# Swaps in a minibinder against endonuclease MutS2

## The starting design

The starting design is a helical minibinder of 91 residues that rests its second and fourth helices against a segment of the bacterial endonuclease MutS2. Every structure and outcome described here is computed, and none is measured.

Target: MEKGAPPPAAVAIAAPPAPARPAEEIEVRGLTVDEALPLVESYLDTAFRAGLERVRIVHGKGSGTLRRVVRETLSRHPLVKSYATAPPQQGGEGVTVVELAR

Starting binder: SAEDARAEARGLMSPSAQSAIFSFLYDKYVEEAERMYEKFGGDREATARYLMREMKGPLREVIKQRPRFAEYLIALLVYKAEKAAERRRRQ

Here is the predicted structure of the unmutated complex.
Amino acid sequence: MEKGAPPPAAVAIAAPPAPARPAEEIEVRGLTVDEALPLVESYLDTAFRAGLERVRIVHGKGSGTLRRVVRETLSRHPLVKSYATAPPQQGGEGVTVVELAR
Amino acid sequence: SAEDARAEARGLMSPSAQSAIFSFLYDKYVEEAERMYEKFGGDREATARYLMREMKGPLREVIKQRPRFAEYLIALLVYKAEKAAERRRRQ
């Protein structure tokens, strides 16, 4: 079993390129919870690995179910520093703004 | 980028290099984290301690410049292992 990666300098030489930079928001309106959550989780991982510090999750207003479940996921995610409702001009209750850990 | 240039001028690891190293180590250890999480009976702390031990060498230089780097990487690996275990139980 191979133990760990080489030192960071060697890792930088041998490492694959950084992931392509994703958009600063993801839209999941109209999806079921089962469809939306994996996309949000994958997006958060990709956004963090790309170095984004703040992202937007567009879940819509609807019944509030998707917003609630998305926020439950955010509260449990180790790389989410904080989240809040977007300003009214930027989608309000239909959008959650996420601050990622540095 | 400007951030990368500033870090390099100070002899520090650039944000882009940090992201690349994070992604590389994550990809390298994610399957082992899943296996060990199950082996340890879903014990998040035991899994984290194991991973810190296994990654001690690879993380040595990064930790000097970014002490929270290892914390975030290991927390993500354990989190993903937990989610994988939950998915398997639902099948």
């Amino acid at each position: 079993m191979e133990k760990g990666a080489p030192p960071p300098a060697a890792v930088a030489i041998a490492a694959p390129p950084a992931p392509a930079r994703p958009a600063e928001e993801i839209e999941v309106r109209g999806l079921t919870v089962d469809e939306a959550l994996p996309l949000v989780e994958s997006y958060l991982d990709t956004a963090f690995r790309a170095g984004l510090e703040r992202v937007r999750i567009v879940h819509g207003k609807g019944s509030g179910t998707l917003r609630r479940v998305v926020r439950e996921t955010l509260s449990r995610h180790p790389l989410v520093k904080s989240y809040a409702t977007a300003p009214p001009q930027q989608g309000g209750e239909g959008v959650t703004v996420v601050e990622l850990a540095r | 980028s400007a951030e990368d240039a500033r870090a390099e001028a100070r002899g520090l690891m650039s944000p882009s290099a940090q992201s690349a190293i994070f992604s590389f180590l994550y990809d390298k250890y994610v399957e082992e984290a899943e296996r060990m999480y199950e082996k340890f009976g879903g014990d998040r702390e035991a899994t984290a301690r194991y991973l810190m031990r296994e990654m001690k060498g690879p993380l040595r230089e990064v930790i000097k410049q970014r002490p929270r780097f290892a914390e975030y990487l290991i927390a993500l690996l354990v989190y993903k292992a937990e989610k994988a275990a939950e998915r398997r139980r639902r099948q």

Helix 2 gathers around target R49. Binder S19 hydrogen-bonds to its backbone, S23 adds another hydrogen bond, D27 forms a salt bridge, and F22 and Y26 lie against it. On helix 4, binder Y72, A75 and L76 cover a patch that includes target F48, P78 and L79, while binder Y79 and K80 meet target E41 and D45, respectively. This design is the first reference, and each variant is built on the reference current at the time.

## R66L

R66L scores about level with the reference and is not kept. Binder R66, in a loop, only grazes target R102, and leucine has no lasting contact. Removing a positive charge from that spot appears to matter little.

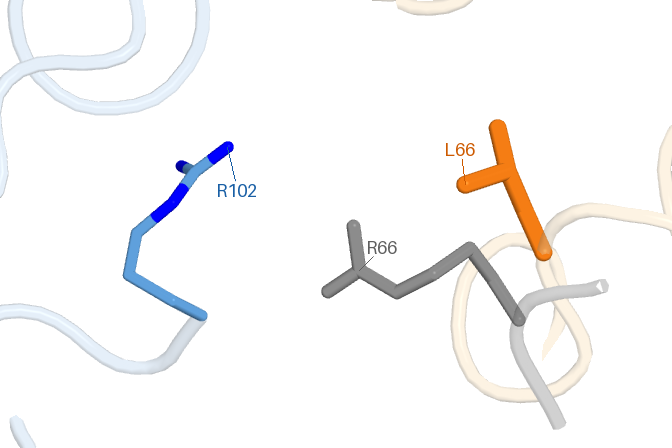
Binder swap R66L near target R102, with the old side chain gray, the new one orange and the target residue blue. In every panel, a dashed line is a polar contact in that particular model; the text goes by what most predictions agree on, which may be fewer bonds.

## Y50L+Y79L

Y50L+Y79L underperforms in silico. Binder Y50, on helix 3, has no regular partner on the target, whereas Y79 hydrogen-bonds to target E41 and rests against E41, H77 and P78. Leucine lacks both the hydroxyl and the flat ring, which may explain the loss. The variant cannot be placed reliably, however, and Y50L may also contribute.

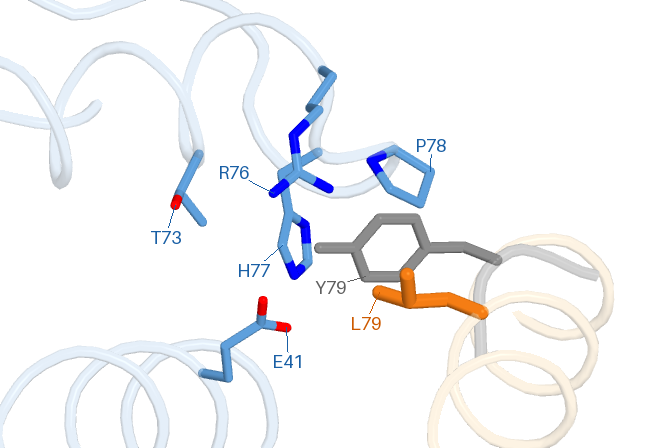
Binder swap Y79L with target E41, R76, H77 and P78.

## E3R+Y79L

E3R+Y79L is far inferior by the score. Binder E3, on helix 1, lies near target E53, so arginine could in principle turn a repulsion into an attraction, but no trustworthy pose emerges to show it. Losing the binder's Y79 contacts is again a plausible cost. The contacts do not explain why this pair fares worse than the previous one.

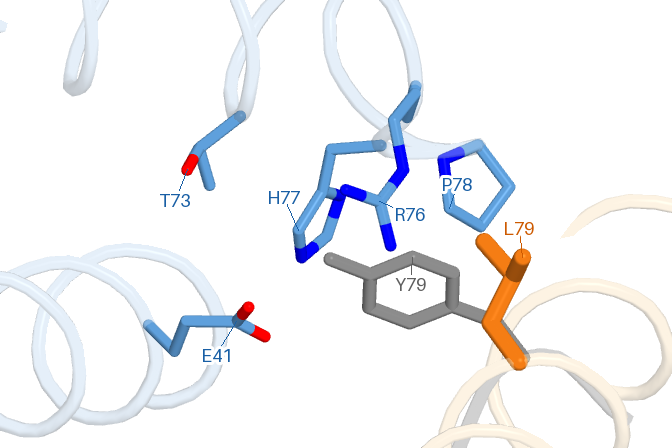
Binder swap Y79L, laid onto the reference pose, beside target E41, H77 and P78.

## E61D+Y79F

With E61D+Y79F, the design underperforms the reference in silico. Binder E61, on helix 3, makes no stable target contact. Phenylalanine keeps the ring at binder position 79 but drops the hydroxyl that bonds to target E41, and the placement becomes uncertain. This suggests that the ring alone is not enough, although the two swaps are not separated.

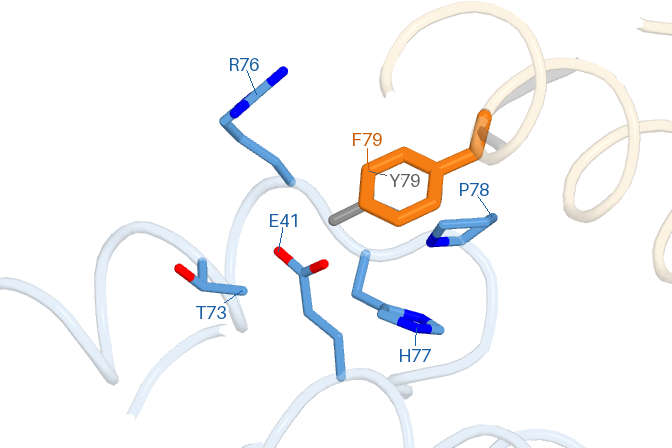
Binder swap Y79F among target E41, T73, H77 and P78.

## S19R+F24R+E61G

S19R+F24R+E61G leaves the score about where it was. Binder R19 trades serine's hydrogen bond to the target R49 backbone for contact with target G51. Binder position 24 loses target P16, and position 61 stays out of contact. As the pose moves, binder S23 and L76 gain packing while F22 and Y72 lose some, so the changes may cancel. The starting design remains the reference.

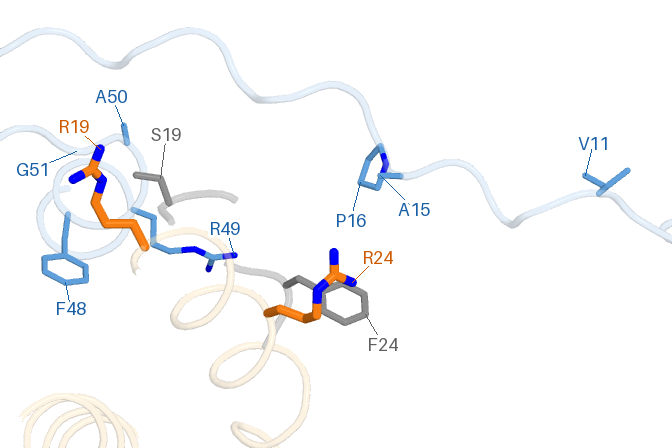
Binder swaps S19R+F24R with target P16, F48, R49 and G51.

## F24R

On its own, F24R is on a par with the reference. The binder's ring no longer meets target P16, and arginine finds no consistent partner. The pose shifts, and binder F22 parts from target R49. The contact between position 24 and the target's proline-rich stretch therefore looks dispensable. The swap is not carried forward.

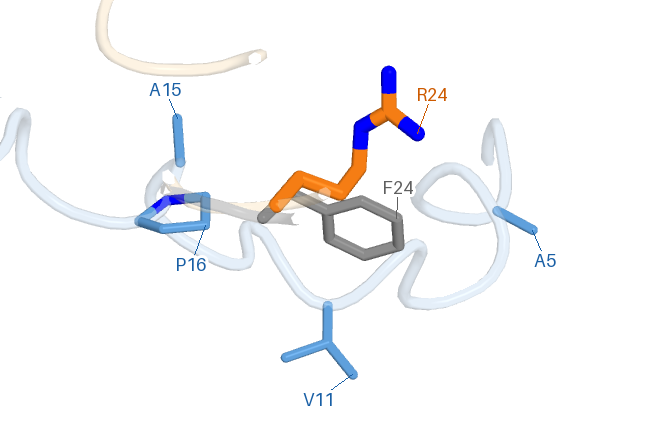
Binder swap F24R near target V11, A15 and P16.

## R66W+Y79S+E86Y

R66W+Y79S+E86Y underperforms by a wide margin in silico. In the reference, binder R66 just brushes the target and E86, late in helix 4, has no firm contact. Serine at binder position 79 retains a hydroxyl but is probably too short to reach target E41 or cover H77 and P78. With three swaps and no dependable pose, that remains an inference.

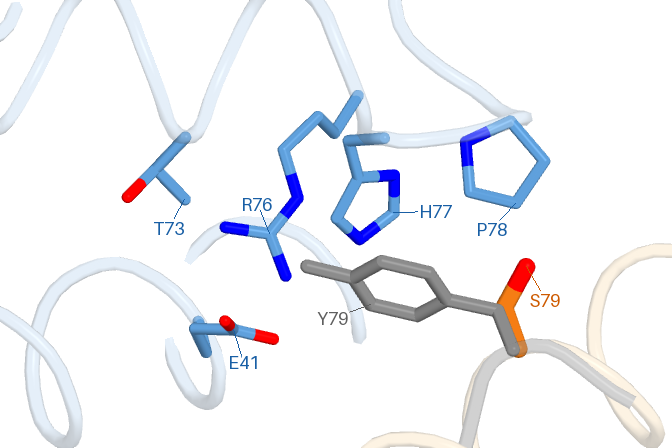
Binder swap Y79S, laid onto the reference pose, with target E41, H77 and P78.

## F22L+F24S+L76K

By the score, F22L+F24S+L76K is inferior to the reference. Before the swaps, binder F22 lies on target F48 and R49, binder F24 on target P16, and binder L76 on target L79. Afterwards the binder has no settled placement. Lysine would bring a charge to a nonpolar patch, which is a plausible cost, but the loss of the two rings cannot be separated from it.

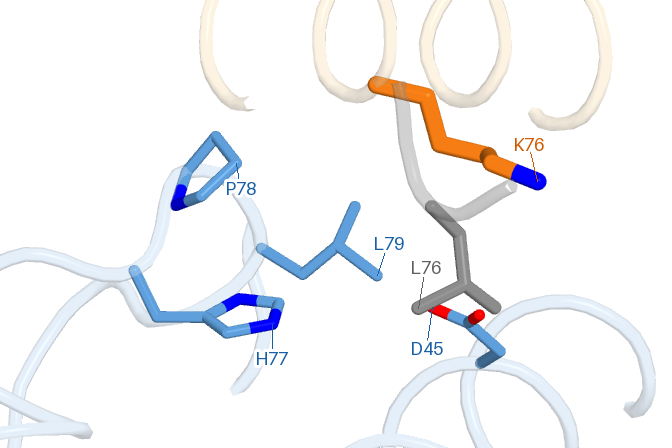
Binder swap L76K with target D45, H77, P78 and L79.

## S19Y

S19Y is far superior by the score and becomes the reference. Where serine offers a hydrogen bond to the backbone of target R49, tyrosine lies across target F48, R49 and G51, at the point where a helix gives way to a loop. The pose adjusts, and binder F69 also reaches target F48.

The gain belongs to this one swap. A broad, rigid ring probably covers this surface better than small serine or flexible arginine, which reaches only target G51 in the earlier triple variant.

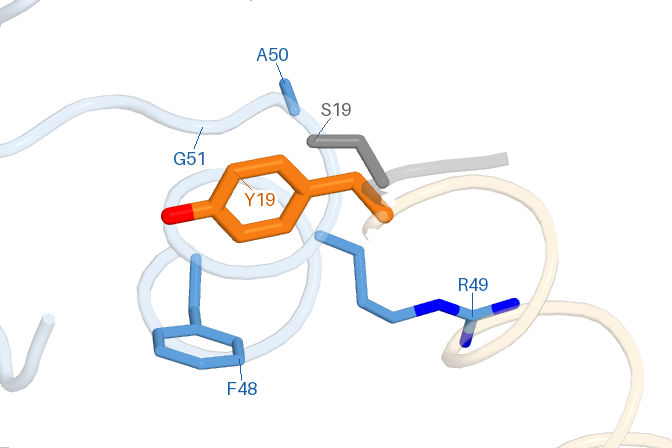
Binder swap S19Y with target F48, R49, A50 and G51.

## Y19W+D27L+Y79F

In silico, Y19W+D27L+Y79F heavily underperforms the S19Y reference. Tryptophan puts a bulkier ring where binder Y19 meets target F48, R49 and G51. Leucine cannot form the salt bridge that binder D27 makes with target R49, and phenylalanine cannot hydrogen-bond to target E41. No reliable pose results. The two lost polar links could account for the drop, so the variant says little about tryptophan itself.

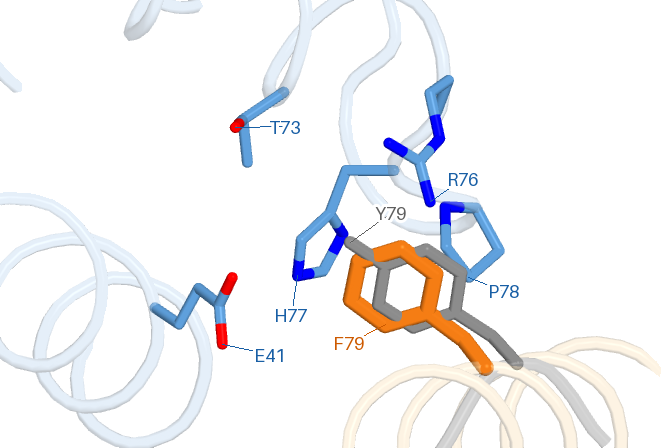
Binder swap Y79F beside target E41, R76, H77 and P78.

## P15D+S23D+F24R

P15D+S23D+F24R is inferior by the score. Binder P15, on helix 2, has no lasting contact, and aspartate there only skims target R102. At binder position 23, the hydrogen bond to target R49 becomes a salt bridge. Binder F24 has no regular partner in this reference, and arginine finds none either.

The contacts do not explain the decline, though the pose does move. A new salt bridge evidently does not guarantee a better prediction.

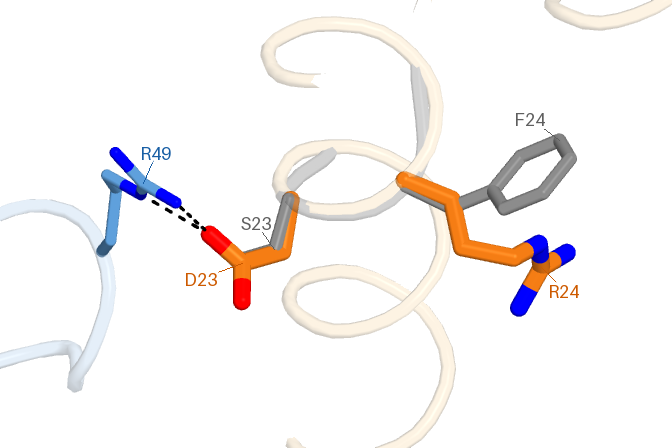
Binder swaps S23D+F24R with target R49, the reference binder laid onto the variant's pose.

## Y79K

Y79K alone is far inferior by the score. Binder Y79 bonds to target E41 and covers H77 and P78, and with lysine in its place the binder cannot be positioned with any certainty. Lysine could in principle pair with target E41, but an opposite charge seems no substitute for a ring that carries a hydroxyl. This single swap isolates the importance of position 79, which the earlier combinations only suggest.

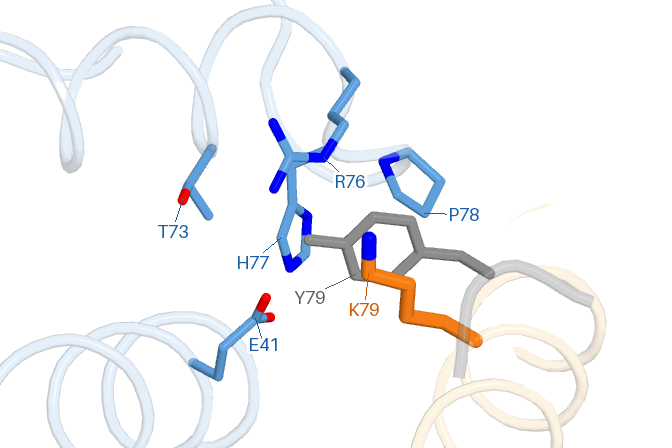
Binder swap Y79K among target E41, T73, R76, H77 and P78.

## F22Y+D27P+E54D

The F22Y+D27P+E54D variant underperforms in silico. Binder Y22 keeps target R49 but loses F48, binder P27 gives up the salt bridge to target R49, and position 54 on helix 3 stays out of contact. In the shifted pose, binder Y19 leaves target F48 and G51 for target P19, P22 and the backbone of A20.

Proline has no backbone amide hydrogen and may distort helix 2. That and the missing salt bridge are plausible causes, although F22Y may share the blame.

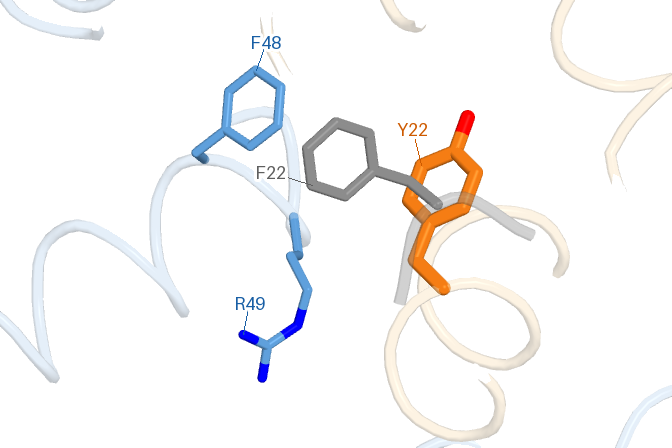
Binder swap F22Y next to target F48 and R49.

## F24I

F24I roughly ties with the reference and is not kept. Neither side chain holds a consistent contact with the target here, and binder Y72 loses touch with target L79 at no evident cost. As with F24R, position 24 appears tolerant.

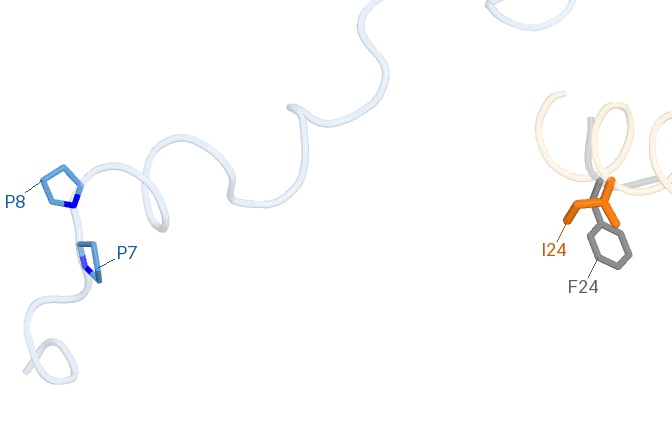
Binder swap F24I near target P7 and P8.

## K80H+K83R

K80H+K83R outperforms in silico, and both swaps join S19Y in the new reference. On helix 4, binder K80 rests against target D45, and histidine hydrogen-bonds to it instead. Binder K83 hardly reaches target E41, whereas arginine forms a salt bridge there, despite lying close to the like charge of target R76. Elsewhere, binder S23 loses its hydrogen bond to target R49.

Better pairing with the two acidic residues on this target helix is the likely benefit, but neither swap is tested alone.

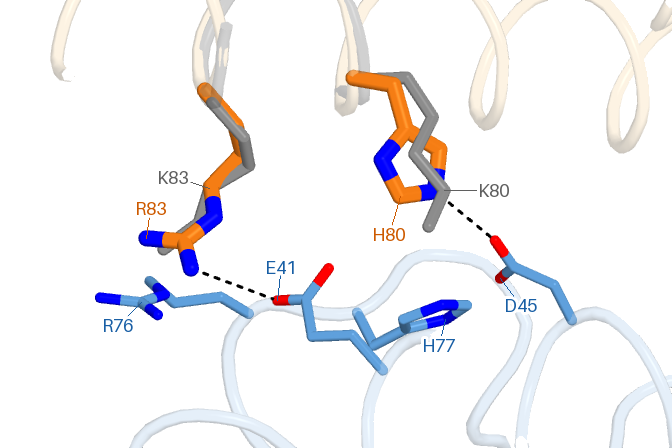
Binder swaps K80H+K83R with target E41, D45, R76 and H77.

## F22I+F69L+H80K

F22I+F69L+H80K is superior by the score and takes over as the reference. Binder I22 and L69 both keep the contact that the phenylalanines make with target F48. Position 80 returns to lysine, which lies along target D45 and forms a salt bridge in place of histidine's hydrogen bond. Binder Y19 exchanges target F48 for A50, and binder S23 gains hydrogen bonds to target R49, including one involving backbone.

Smaller aliphatic side chains may fit around target F48 more easily, or the salt bridge may supply the gain. The variant does not distinguish these, though it shows that histidine is not required at position 80.

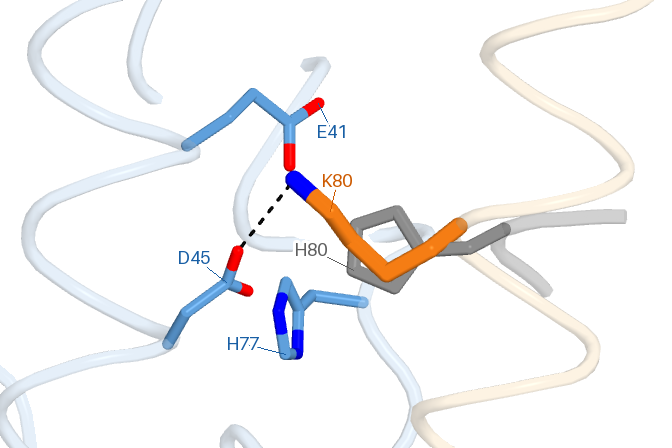
Binder swap H80K with target E41, D45 and H77.

## F24Y+Y79K

F24Y+Y79K underperforms sharply in silico. Binder Y24 touches target P16, as phenylalanine does in this reference. Binder K79 forms a salt bridge with target E41 and still meets H77 and P78, but lacks tyrosine's packing against E41 and R76. Further away, binder Y19 and S23 lose contacts with target R49, and binder R66 comes near the like charge of target R102. Since Y79K is also very costly alone, it is the probable cause.

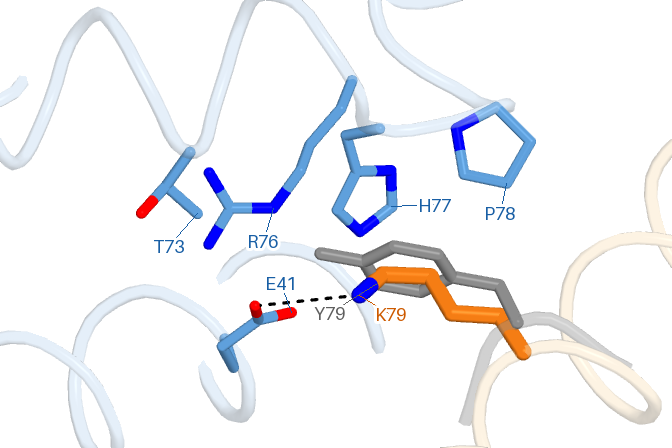
Binder swap Y79K beside target E41, R76, H77 and P78.

## The final design

The best design is the reference reached with F22I+F69L+H80K. It differs from the start by S19Y+F22I+F69L+K83R, is far superior to it by the score, and has a confidently predicted interface.

Final binder: SAEDARAEARGLMSPSAQYAIISFLYDKYVEEAERMYEKFGGDREATARYLMREMKGPLREVIKQRPRLAEYLIALLVYKAERAAERRRRQ

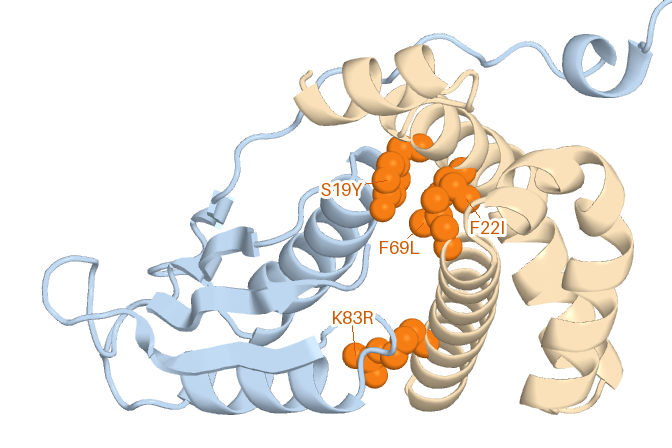
The whole final complex, with the target pale blue, the binder pale orange and the side chains that differ from the start as orange spheres.

## What the target wants from a binder

The predictions favor two tyrosines. Binder Y79 hydrogen-bonds to target E41 and covers R76, H77 and P78, and every variant that replaces it underperforms. Binder Y19 lies over target R49, A50 and G51 in the final model and gives the only gain traced to a single swap.

Between them, the favored designs keep nonpolar contact with target F48, P78 and L79 through binder I22, L69, Y72, A75 and L76. Positions 22 and 69 need not be aromatic. Around this patch the final model pairs opposite charges: binder D27 with target R49, binder K80 with target D45, binder R83 with target E41, and binder E82 and E86 with target R76. Binder S23 and Y26 add hydrogen bonds to target R49 and D45, respectively. Binder positions 24 and 66 tolerate the single swaps tried.

The clearest thing to avoid is replacing binder Y79, even with a residue that can form a salt bridge. On the weaker evidence of combined swaps, the predictions also disfavor a charge at binder position 76, aspartate at 23, and leucine or proline in place of D27.